Biochemist: The target is an addiction module antidote protein of the HigA family.

Target sequence: MDTPITPGEILLEEYLKPMGISQNAMARAIGVAPRAINEIVHAKRSITPQMSMRFGVFFGQSEDFWHGIQVECDFRTLRKEAKKITEHVLPAESLMVSEDK

Starting nanobody sequence: EVQLVESGGGLVQAGDSLRLSCTASGRTDDISYMAWFRQAPGKEREFVSVIMLIVGVGDYADSVRGRFSISADSAKNTVYLQMNSLKPEDTAVYYCAVFPSGVPTRRRKSGSGAHWGQGTQVTVSS

A model of the two together, with the target as the first chain:
Amino acid sequence: MDTPITPGEILLEEYLKPMGISQNAMARAIGVAPRAINEIVHAKRSITPQMSMRFGVFFGQSEDFWHGIQVECDFRTLRKEAKKITEHVLPAESLMVSEDK
Amino acid sequence: EVQLVESGGGLVQAGDSLRLSCTASGRTDDISYMAWFRQAPGKEREFVSVIMLIVGVGDYADSVRGRFSISADSAKNTVYLQMNSLKPEDTAVYYCAVFPSGVPTRRRKSGSGAHWGQGTQVTVSS
């Protein structure tokens, strides 16, 4: 398995399953549609700051903990493509007016 | 079994910084979280910070948020606690702890399910 871990995998395997909490029960407890939780679990939806706040209250964590997990997982995924993403990006200095060449 | 080696404690003045480290060895393949706790004289052990090793994301007790920073070198099974702007109230024995997966968050913050280090003394004089 070369696929980076996702926030949905962490949510399901580290939290919901060990705690015996269904996705539907979590959705009801935090006031969102069950689809929202299901799509996060299956990596079809990112954890937004608002959702991170809801997860924080629900799990007893800081409001930005889950958004931090999402950000880290996103960068791990994109680092596999970093050369392709940035190969044509110019540094800002190349657009500045130069007096000395 | 897992073995934890802590270092970096000491005597400093208010406003100073210290960096604690803790290295896990032995049976380390089951470790999902590494954490710091502390116990001040006459008080119960309290949660300070935790890091989820697989993603390197940490969380903090409110009393240290913004002043302490947790990080890990997962290749070395080592966690660090950078403690800045130290206050006399931070004086305590600091304990490294490790947790397997499947330990609920509130139980981890209470220390349940942890394997513990021996502790390192941090003393902050005014």

Structural biologist: All the structures and binding outcomes we discuss are computed, and none is measured.

Biochemist: With the starting nanobody as the template, and each chain numbered sequentially, what does G58L/D59N/P104K do?

Structural biologist: It is predicted to bind worse. In the template, Asp59 of the binder's CDR2 loop hydrogen-bonds to target Ser62, including its backbone, and rests against target Phe65. Binder Gly58 and, in CDR3, Pro104 only graze target Phe65 and Met19, respectively. The mutant cannot be placed reliably. Neutral asparagine may be a poorer hydrogen-bond acceptor than aspartate, but any of the substitutions could be responsible.

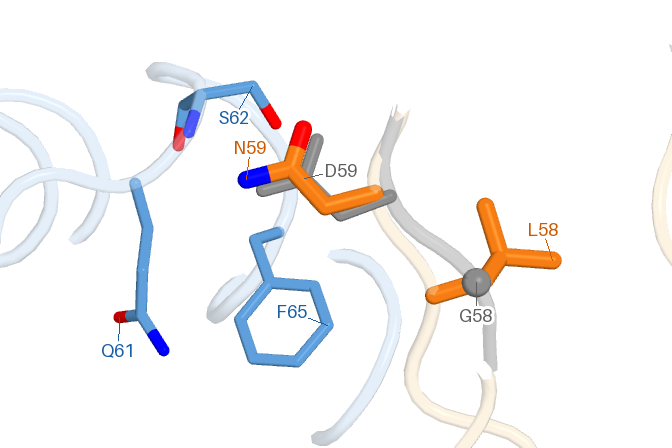
Binder D59N and G58L overlaid on the template's pose, with old side chains gray, new ones orange, and target Gln61, Ser62 and Phe65 blue. The close-ups each come from a single predicted structure, whose polar contacts are dashed; the discussion ignores those that don't recur across predictions.

Biochemist: What about V55Q/G58L/T105N, again spanning CDR2 and CDR3?

Structural biologist: Computed binding goes down. Binder Val55 normally hydrogen-bonds through its backbone to target Arg76, while binder Thr105 brushes target Phe59, Gly60 and Gln61. The new pose is uncertain. Both mutants so far put leucine in place of the tiny Gly58, so crowding is plausible, though neither isolates that substitution.

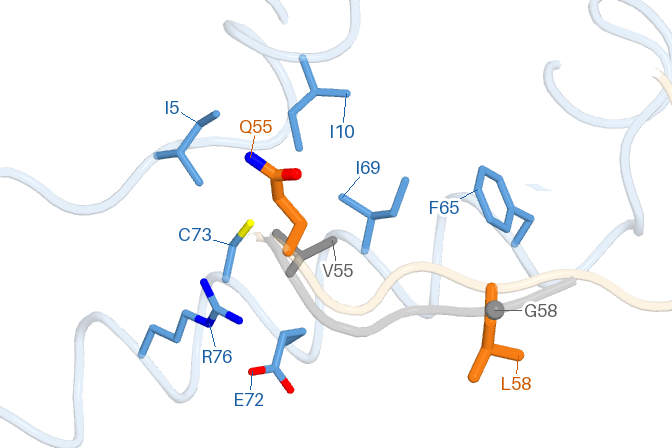
Binder V55Q and G58L overlaid on the template's pose, near target Ile10, Phe65, Glu72 and Arg76.

Biochemist: How does G56D in CDR2 fare alone?

Structural biologist: Predicted binding is about the same, and the template stays. Glycine and aspartate both make only glancing contact with target Arg76. An acid near an arginine might suggest a salt bridge, but none appears.

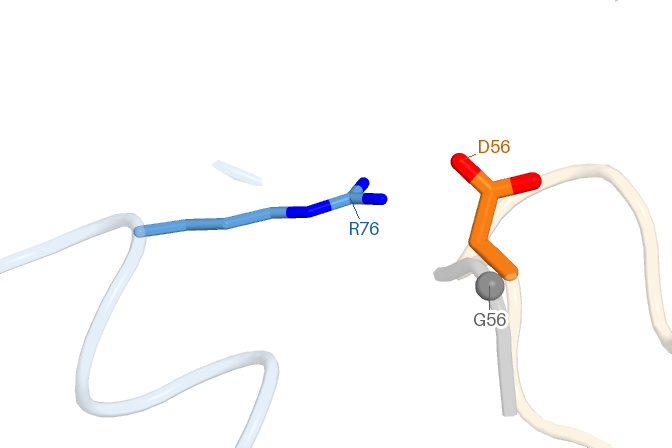
Binder G56D beside target Arg76.

Biochemist: And R108L, in CDR3?

Structural biologist: It comes out level in the prediction and is not kept. Neither arginine nor leucine holds a consistent contact with the target, which probably explains why removing the charge matters so little.

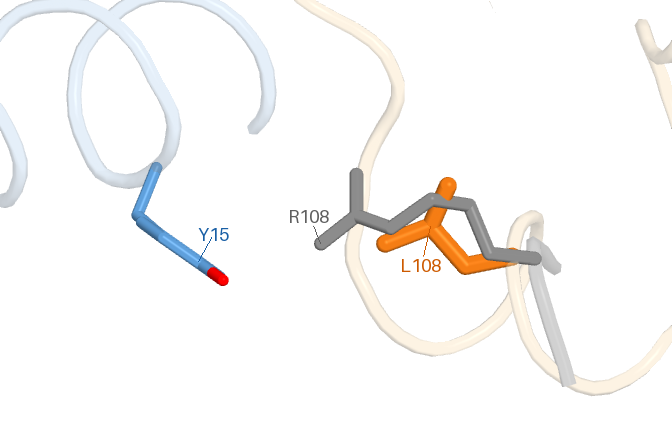
Binder R108L with target Tyr15.

Biochemist: What happens with V55W/G102R/R106L?

Structural biologist: That mutant is predicted to destabilize the complex. Tryptophan adds considerable bulk where the CDR2 backbone meets target Arg76. In the template's CDR3, Gly102 lightly touches target Glu14 and Pro18, and binder Arg106 skims target Gly60. The larger side chains at 55 and 102 may fit poorly, but without a dependable pose the cause remains open.

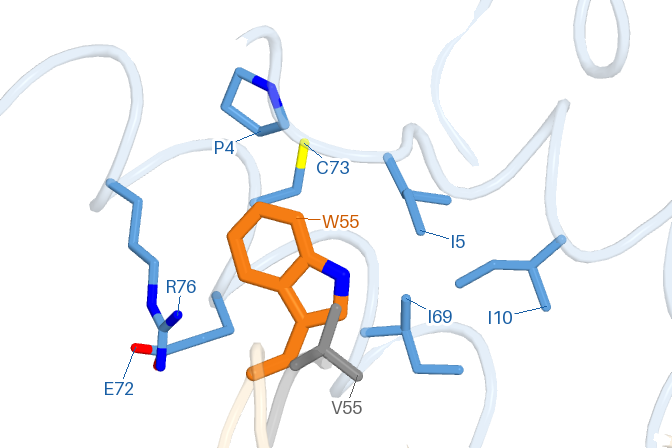
Binder V55W among target residues including Ile5, Ile10, Glu72 and Arg76.

Biochemist: What does G56E give?

Structural biologist: Computed binding hardly moves, so glycine stays. The mutant's pose is too uncertain to say whether glutamate gets closer to target Arg76, which glycine only grazes. Neither acid offers a predicted advantage here.

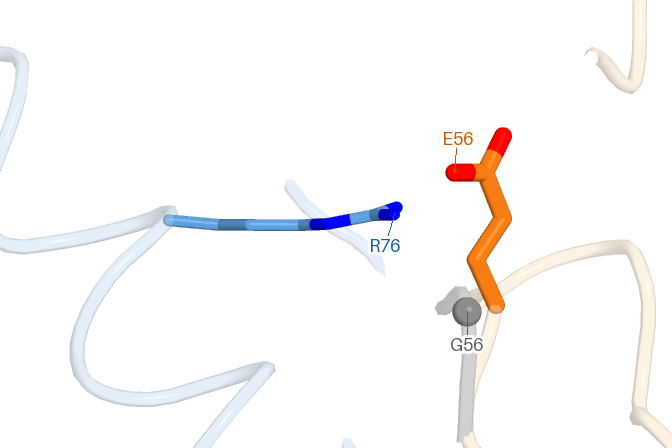
Binder G56E with target Arg76.

Biochemist: How about Y33P/T105V/R108I, in CDR1 and CDR3?

Structural biologist: It comes out behind in the prediction. Binder Tyr33 hydrogen-bonds to target Tyr15, whereas binder Thr105 and Arg108 have little or no contact. No trustworthy pose emerges for the mutant. Proline removes the tyrosine hydroxyl and restricts the backbone, which might distort CDR1, but its effect cannot be separated from the other two.

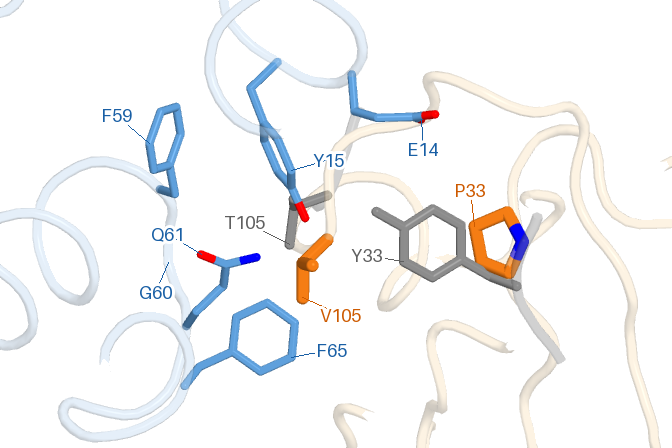
Binder Y33P and T105V overlaid on the template's pose, near target Tyr15, Phe59, Gly60 and Gln61.

Biochemist: And P104I, in CDR3?

Structural biologist: It is predicted to bind better and becomes the template. The contacts at that position do not explain why: proline grazes target Met19, and isoleucine has no consistent partner. Nearby, however, binder Arg106 now forms a backbone-to-backbone hydrogen bond with target Gly60 and lies against target Gln61 and Ser62. Removing proline's constraint may let the loop settle differently.

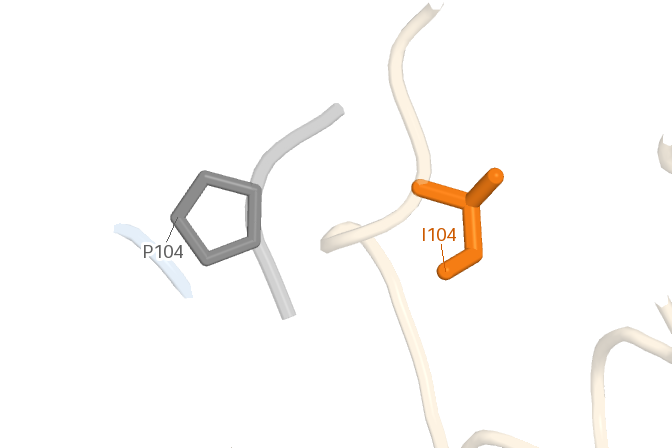
Binder P104I, with the old binder overlaid on the new pose and no target residue close enough to draw.

Biochemist: With Ile104 in place, what does I54Y/S101I/R106S do?

Structural biologist: Computed binding goes down sharply. All three positions touch the target in the template. In CDR2, Ile54 sits against target Ile5 and hydrogen-bonds through its backbone to target Arg76. In CDR3, Ser101 meets target Glu14, and binder Arg106 lies along the target loop from Gly60 to Ser62. Enlarging two side chains and shortening the third could disturb several patches at once, although the mutant's placement is unresolved.

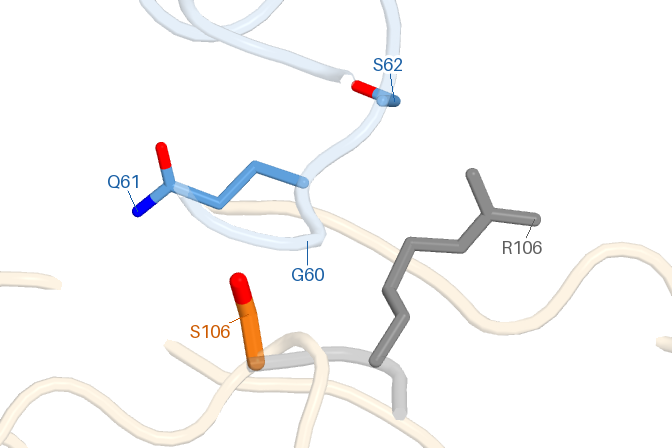
Binder R106S overlaid on the template's pose, beside target Gly60, Gln61 and Ser62.

Biochemist: What about T105P on its own?

Structural biologist: The prediction is essentially a tie, leaving the template unchanged. Proline gives up threonine's faint contacts with target Phe59 and Gly60. Binder Ile104 gains packing against target Phe59, and framework Arg65 gains a hydrogen bond to target Ser62. Meanwhile, binder Met52 loses its packing with target Phe65 and Ile69, and binder Asp59 approaches the like charge of target Asp64. These shifts may cancel out.

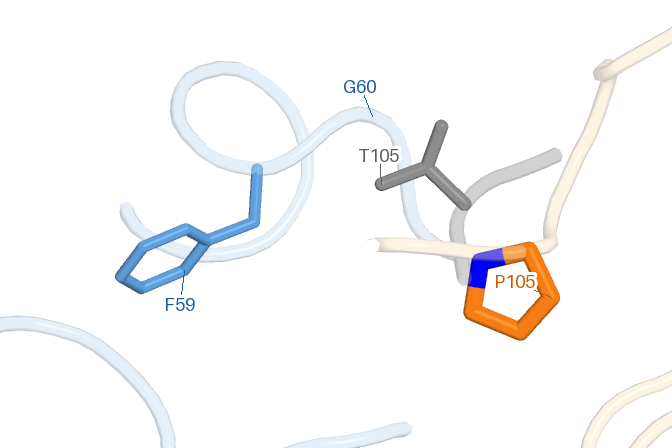
Binder T105P with target Phe59 and Gly60.

Biochemist: How does D59T fare?

Structural biologist: It is predicted to weaken binding greatly. Binder Asp59 hydrogen-bonds to target Ser62 and fits against both that serine and target Phe65, while the threonine mutant has no reliable pose. Threonine is neutral and branches close to the backbone, and its single hydroxyl probably cannot reproduce the bonds of a carboxylate.

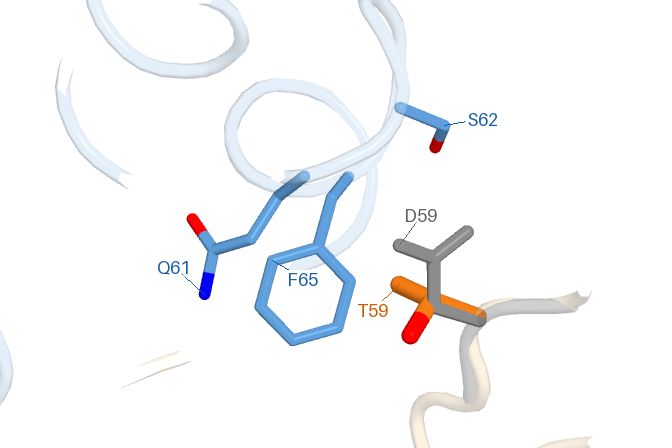
Binder D59T overlaid on the template's pose, near target Gln61, Ser62 and Phe65.

Biochemist: And M52L, in CDR2?

Structural biologist: Computed binding stays about where it is, and so does the template. Methionine nestles against target Ile10, Tyr15, Phe65 and Ile69, whereas leucine keeps firm contact only with Ile10. Binder Ser101 and Gly102 lose contacts with target Glu14, as does binder Arg106 with target Gln61, while binder Val55 gains packing against target Arg76. Leucine preserves the hydrophobic character, which may help, but the contacts do not fully explain the tie.

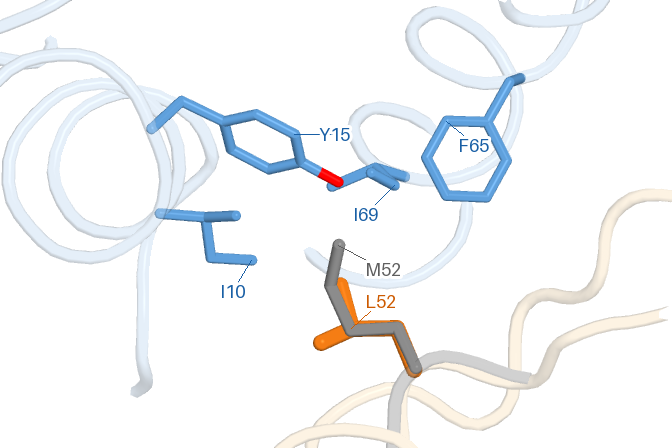
Binder M52L with target Ile10, Tyr15, Phe65 and Ile69.

Biochemist: What comes of V55P/G58Y/R107H?

Structural biologist: It comes out far behind in the prediction. In the template, the Val55 backbone bonds to target Arg76, and binder Gly58 brushes target Phe65. Arg107 in CDR3 leans on target Gly60. Proline could bend CDR2, tyrosine could crowd it, and histidine lacks arginine's reach. With three substitutions and an uncertain pose, these remain possibilities.

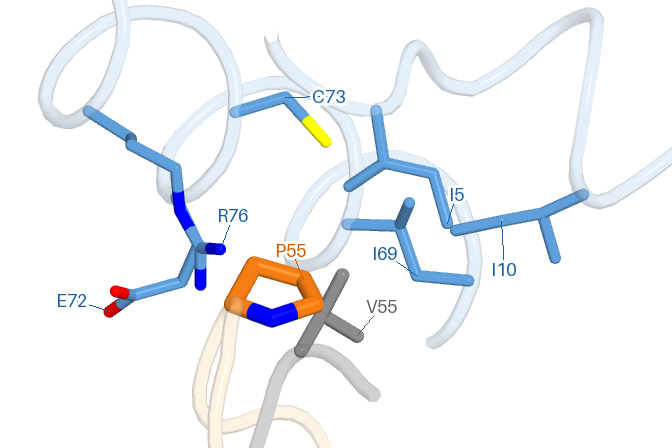
Binder V55P among target residues including Ile5, Ile10, Glu72 and Arg76.

Biochemist: What does D29S/M52L/T105P do?

Structural biologist: It is predicted to stabilize the complex, and all three substitutions join the template. The gains in contact lie elsewhere: binder Ile54 meets target Ile10, binder Arg65 hydrogen-bonds to target Ser62, and binder Ile104 rests against target Tyr15. Binder Leu52 only skims methionine's former partners, Pro105 has no lasting contact, and position 29 in CDR1 has none before or after. Since M52L and T105P are each neutral alone, either the combination or D29S may be adjusting how the loops sit.

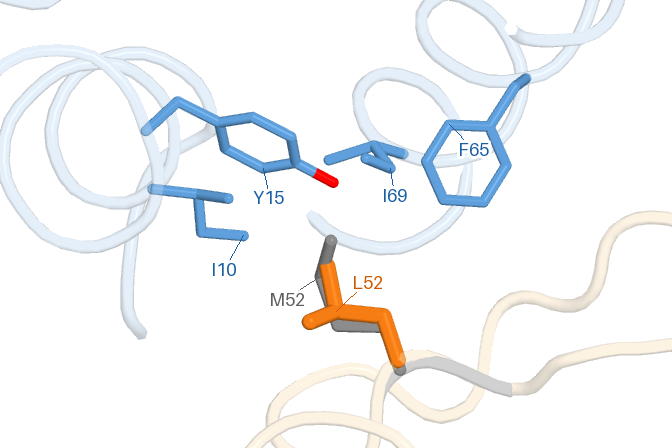
Binder M52L in the triple mutant, with target Ile10, Tyr15, Phe65 and Ile69.

Biochemist: On that template, how about D59F?

Structural biologist: The mutant is predicted to bind much worse. An aromatic ring might seem a good neighbor for target Phe65, but it cannot replace aspartate's side-chain hydrogen bonding to target Ser62. No convincing pose is found, and I suspect the lost polar interaction matters, perhaps along with the added bulk.

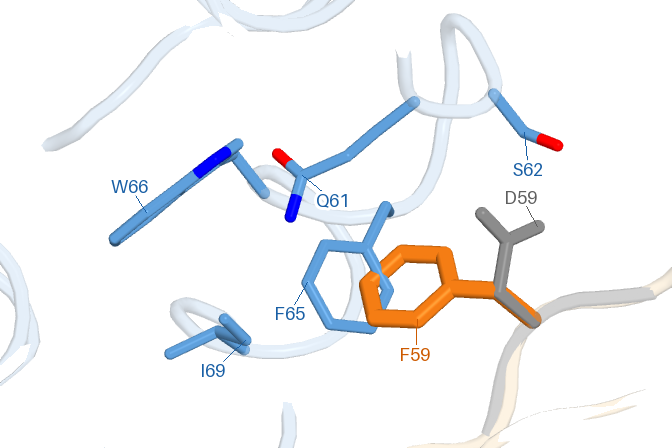
Binder D59F overlaid on the template's pose, near target Ser62, Phe65, Trp66 and Ile69.

Biochemist: And D59P?

Structural biologist: Computed binding goes down steeply. Proline's side chain offers target Ser62 no hydrogen-bond partner, and the pose is again uncertain. Threonine, phenylalanine and proline differ widely in shape, so the missing aspartate is the simplest shared explanation.

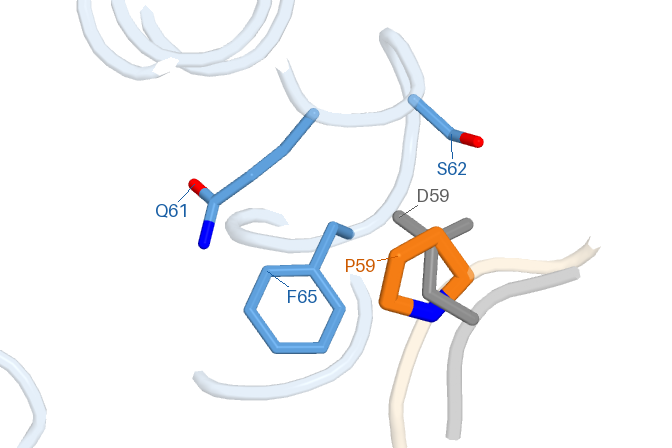
Binder D59P overlaid on the template's pose, near target Gln61, Ser62 and Phe65.

Biochemist: What happens with Y33Q, in CDR1?

Structural biologist: It is predicted to strengthen binding greatly and is carried into the template. Tyrosine's hydrogen bond to target Tyr15 disappears, leaving glutamine in only light contact, while binder Ile104 gains packing against target Gln61. A smaller, flexible side chain may give CDR3 room to settle, though the contacts hardly account for so large a gain. It also suggests that losing this bond is not enough to explain the earlier mutant containing Y33P.

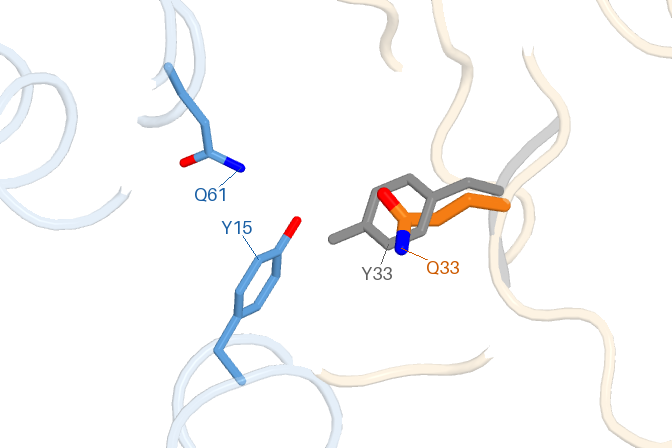
Binder Y33Q with target Tyr15 and Gln61.

Biochemist: How does I54P/G58E/D59E, all in CDR2, fare?

Structural biologist: It is predicted to destabilize the complex severely, so the template stands. Binder Pro54 keeps the backbone bond to target Arg76 but loses isoleucine's packing with target Ile5 and Ile10. Binder Glu58, like glycine, merely brushes target Phe65. Binder Glu59 lies against target Gln61, Ser62 and Phe65 and still bonds to the Ser62 backbone, but the other bond to that serine is gone. Binder Arg65 also loses its bond to target Ser62, and binder Arg106 its packing with target Gln61. Glutamate may be too long at 59, although the lost hydrophobic contact at 54 could matter as much.

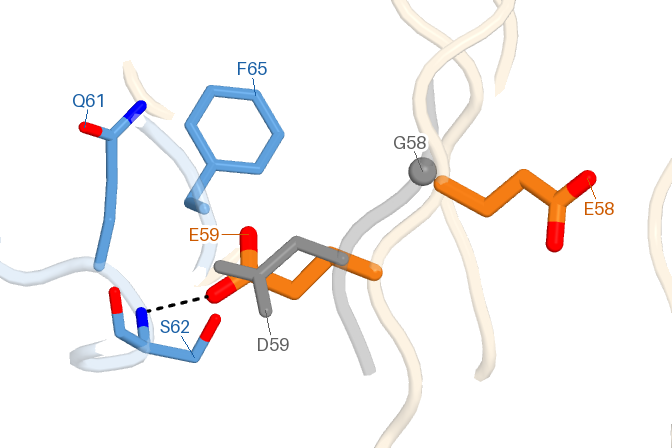
Binder G58E and D59E with target Gln61, Ser62 and Phe65.

Biochemist: Which design is best overall?

Structural biologist: The one carrying D29S/Y33Q/M52L/P104I/T105P, which comes out far ahead of the starting nanobody in the prediction and has a confidently modelled interface.

Its sequence is: EVQLVESGGGLVQAGDSLRLSCTASGRTSDISQMAWFRQAPGKEREFVSVILLIVGVGDYADSVRGRFSISADSAKNTVYLQMNSLKPEDTAVYYCAVFPSGVIPRRRKSGSGAHWGQGTQVTVSS

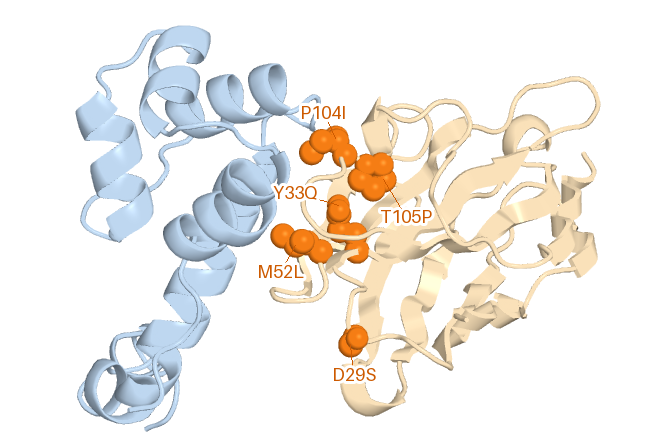
The whole final complex, with the target pale blue, the binder pale orange and side chains that differ from the start as orange spheres.

Biochemist: So what does this target want from a binder?

Structural biologist: The predictions favor a CDR2 that combines moderately sized hydrophobic side chains with a precise polar anchor. Binder Leu52, Ile54, Val55 and Val57 together cover target Ile5, Ile10 and the helix face from Phe65 to Glu72, while the binder backbone at 54 and 55 bonds to target Arg76. Methionine also serves at 52. The clearest preference is for aspartate at binder position 59, bonded to target Ser62. Framework Arg65 bonds to the same serine and forms a salt bridge with target Asp64.

In CDR3, they favor isoleucine at 104, which ends up against target Tyr15, Phe59 and Gln61. The small binder residues Ser101 and Gly102, along with Ser32 in CDR1, engage target Glu14, and binder Arg106 and Arg107 line the target loop from Gly60 to Ser62. At binder position 33, glutamine is strongly preferred to tyrosine.

The predictions argue against replacing binder Asp59, and show no benefit from acids at 56 or leucine at 108. They also suggest avoiding bulky residues or proline at 54 and 55 and keeping glycine at 58, though that evidence comes only from mutants with several substitutions.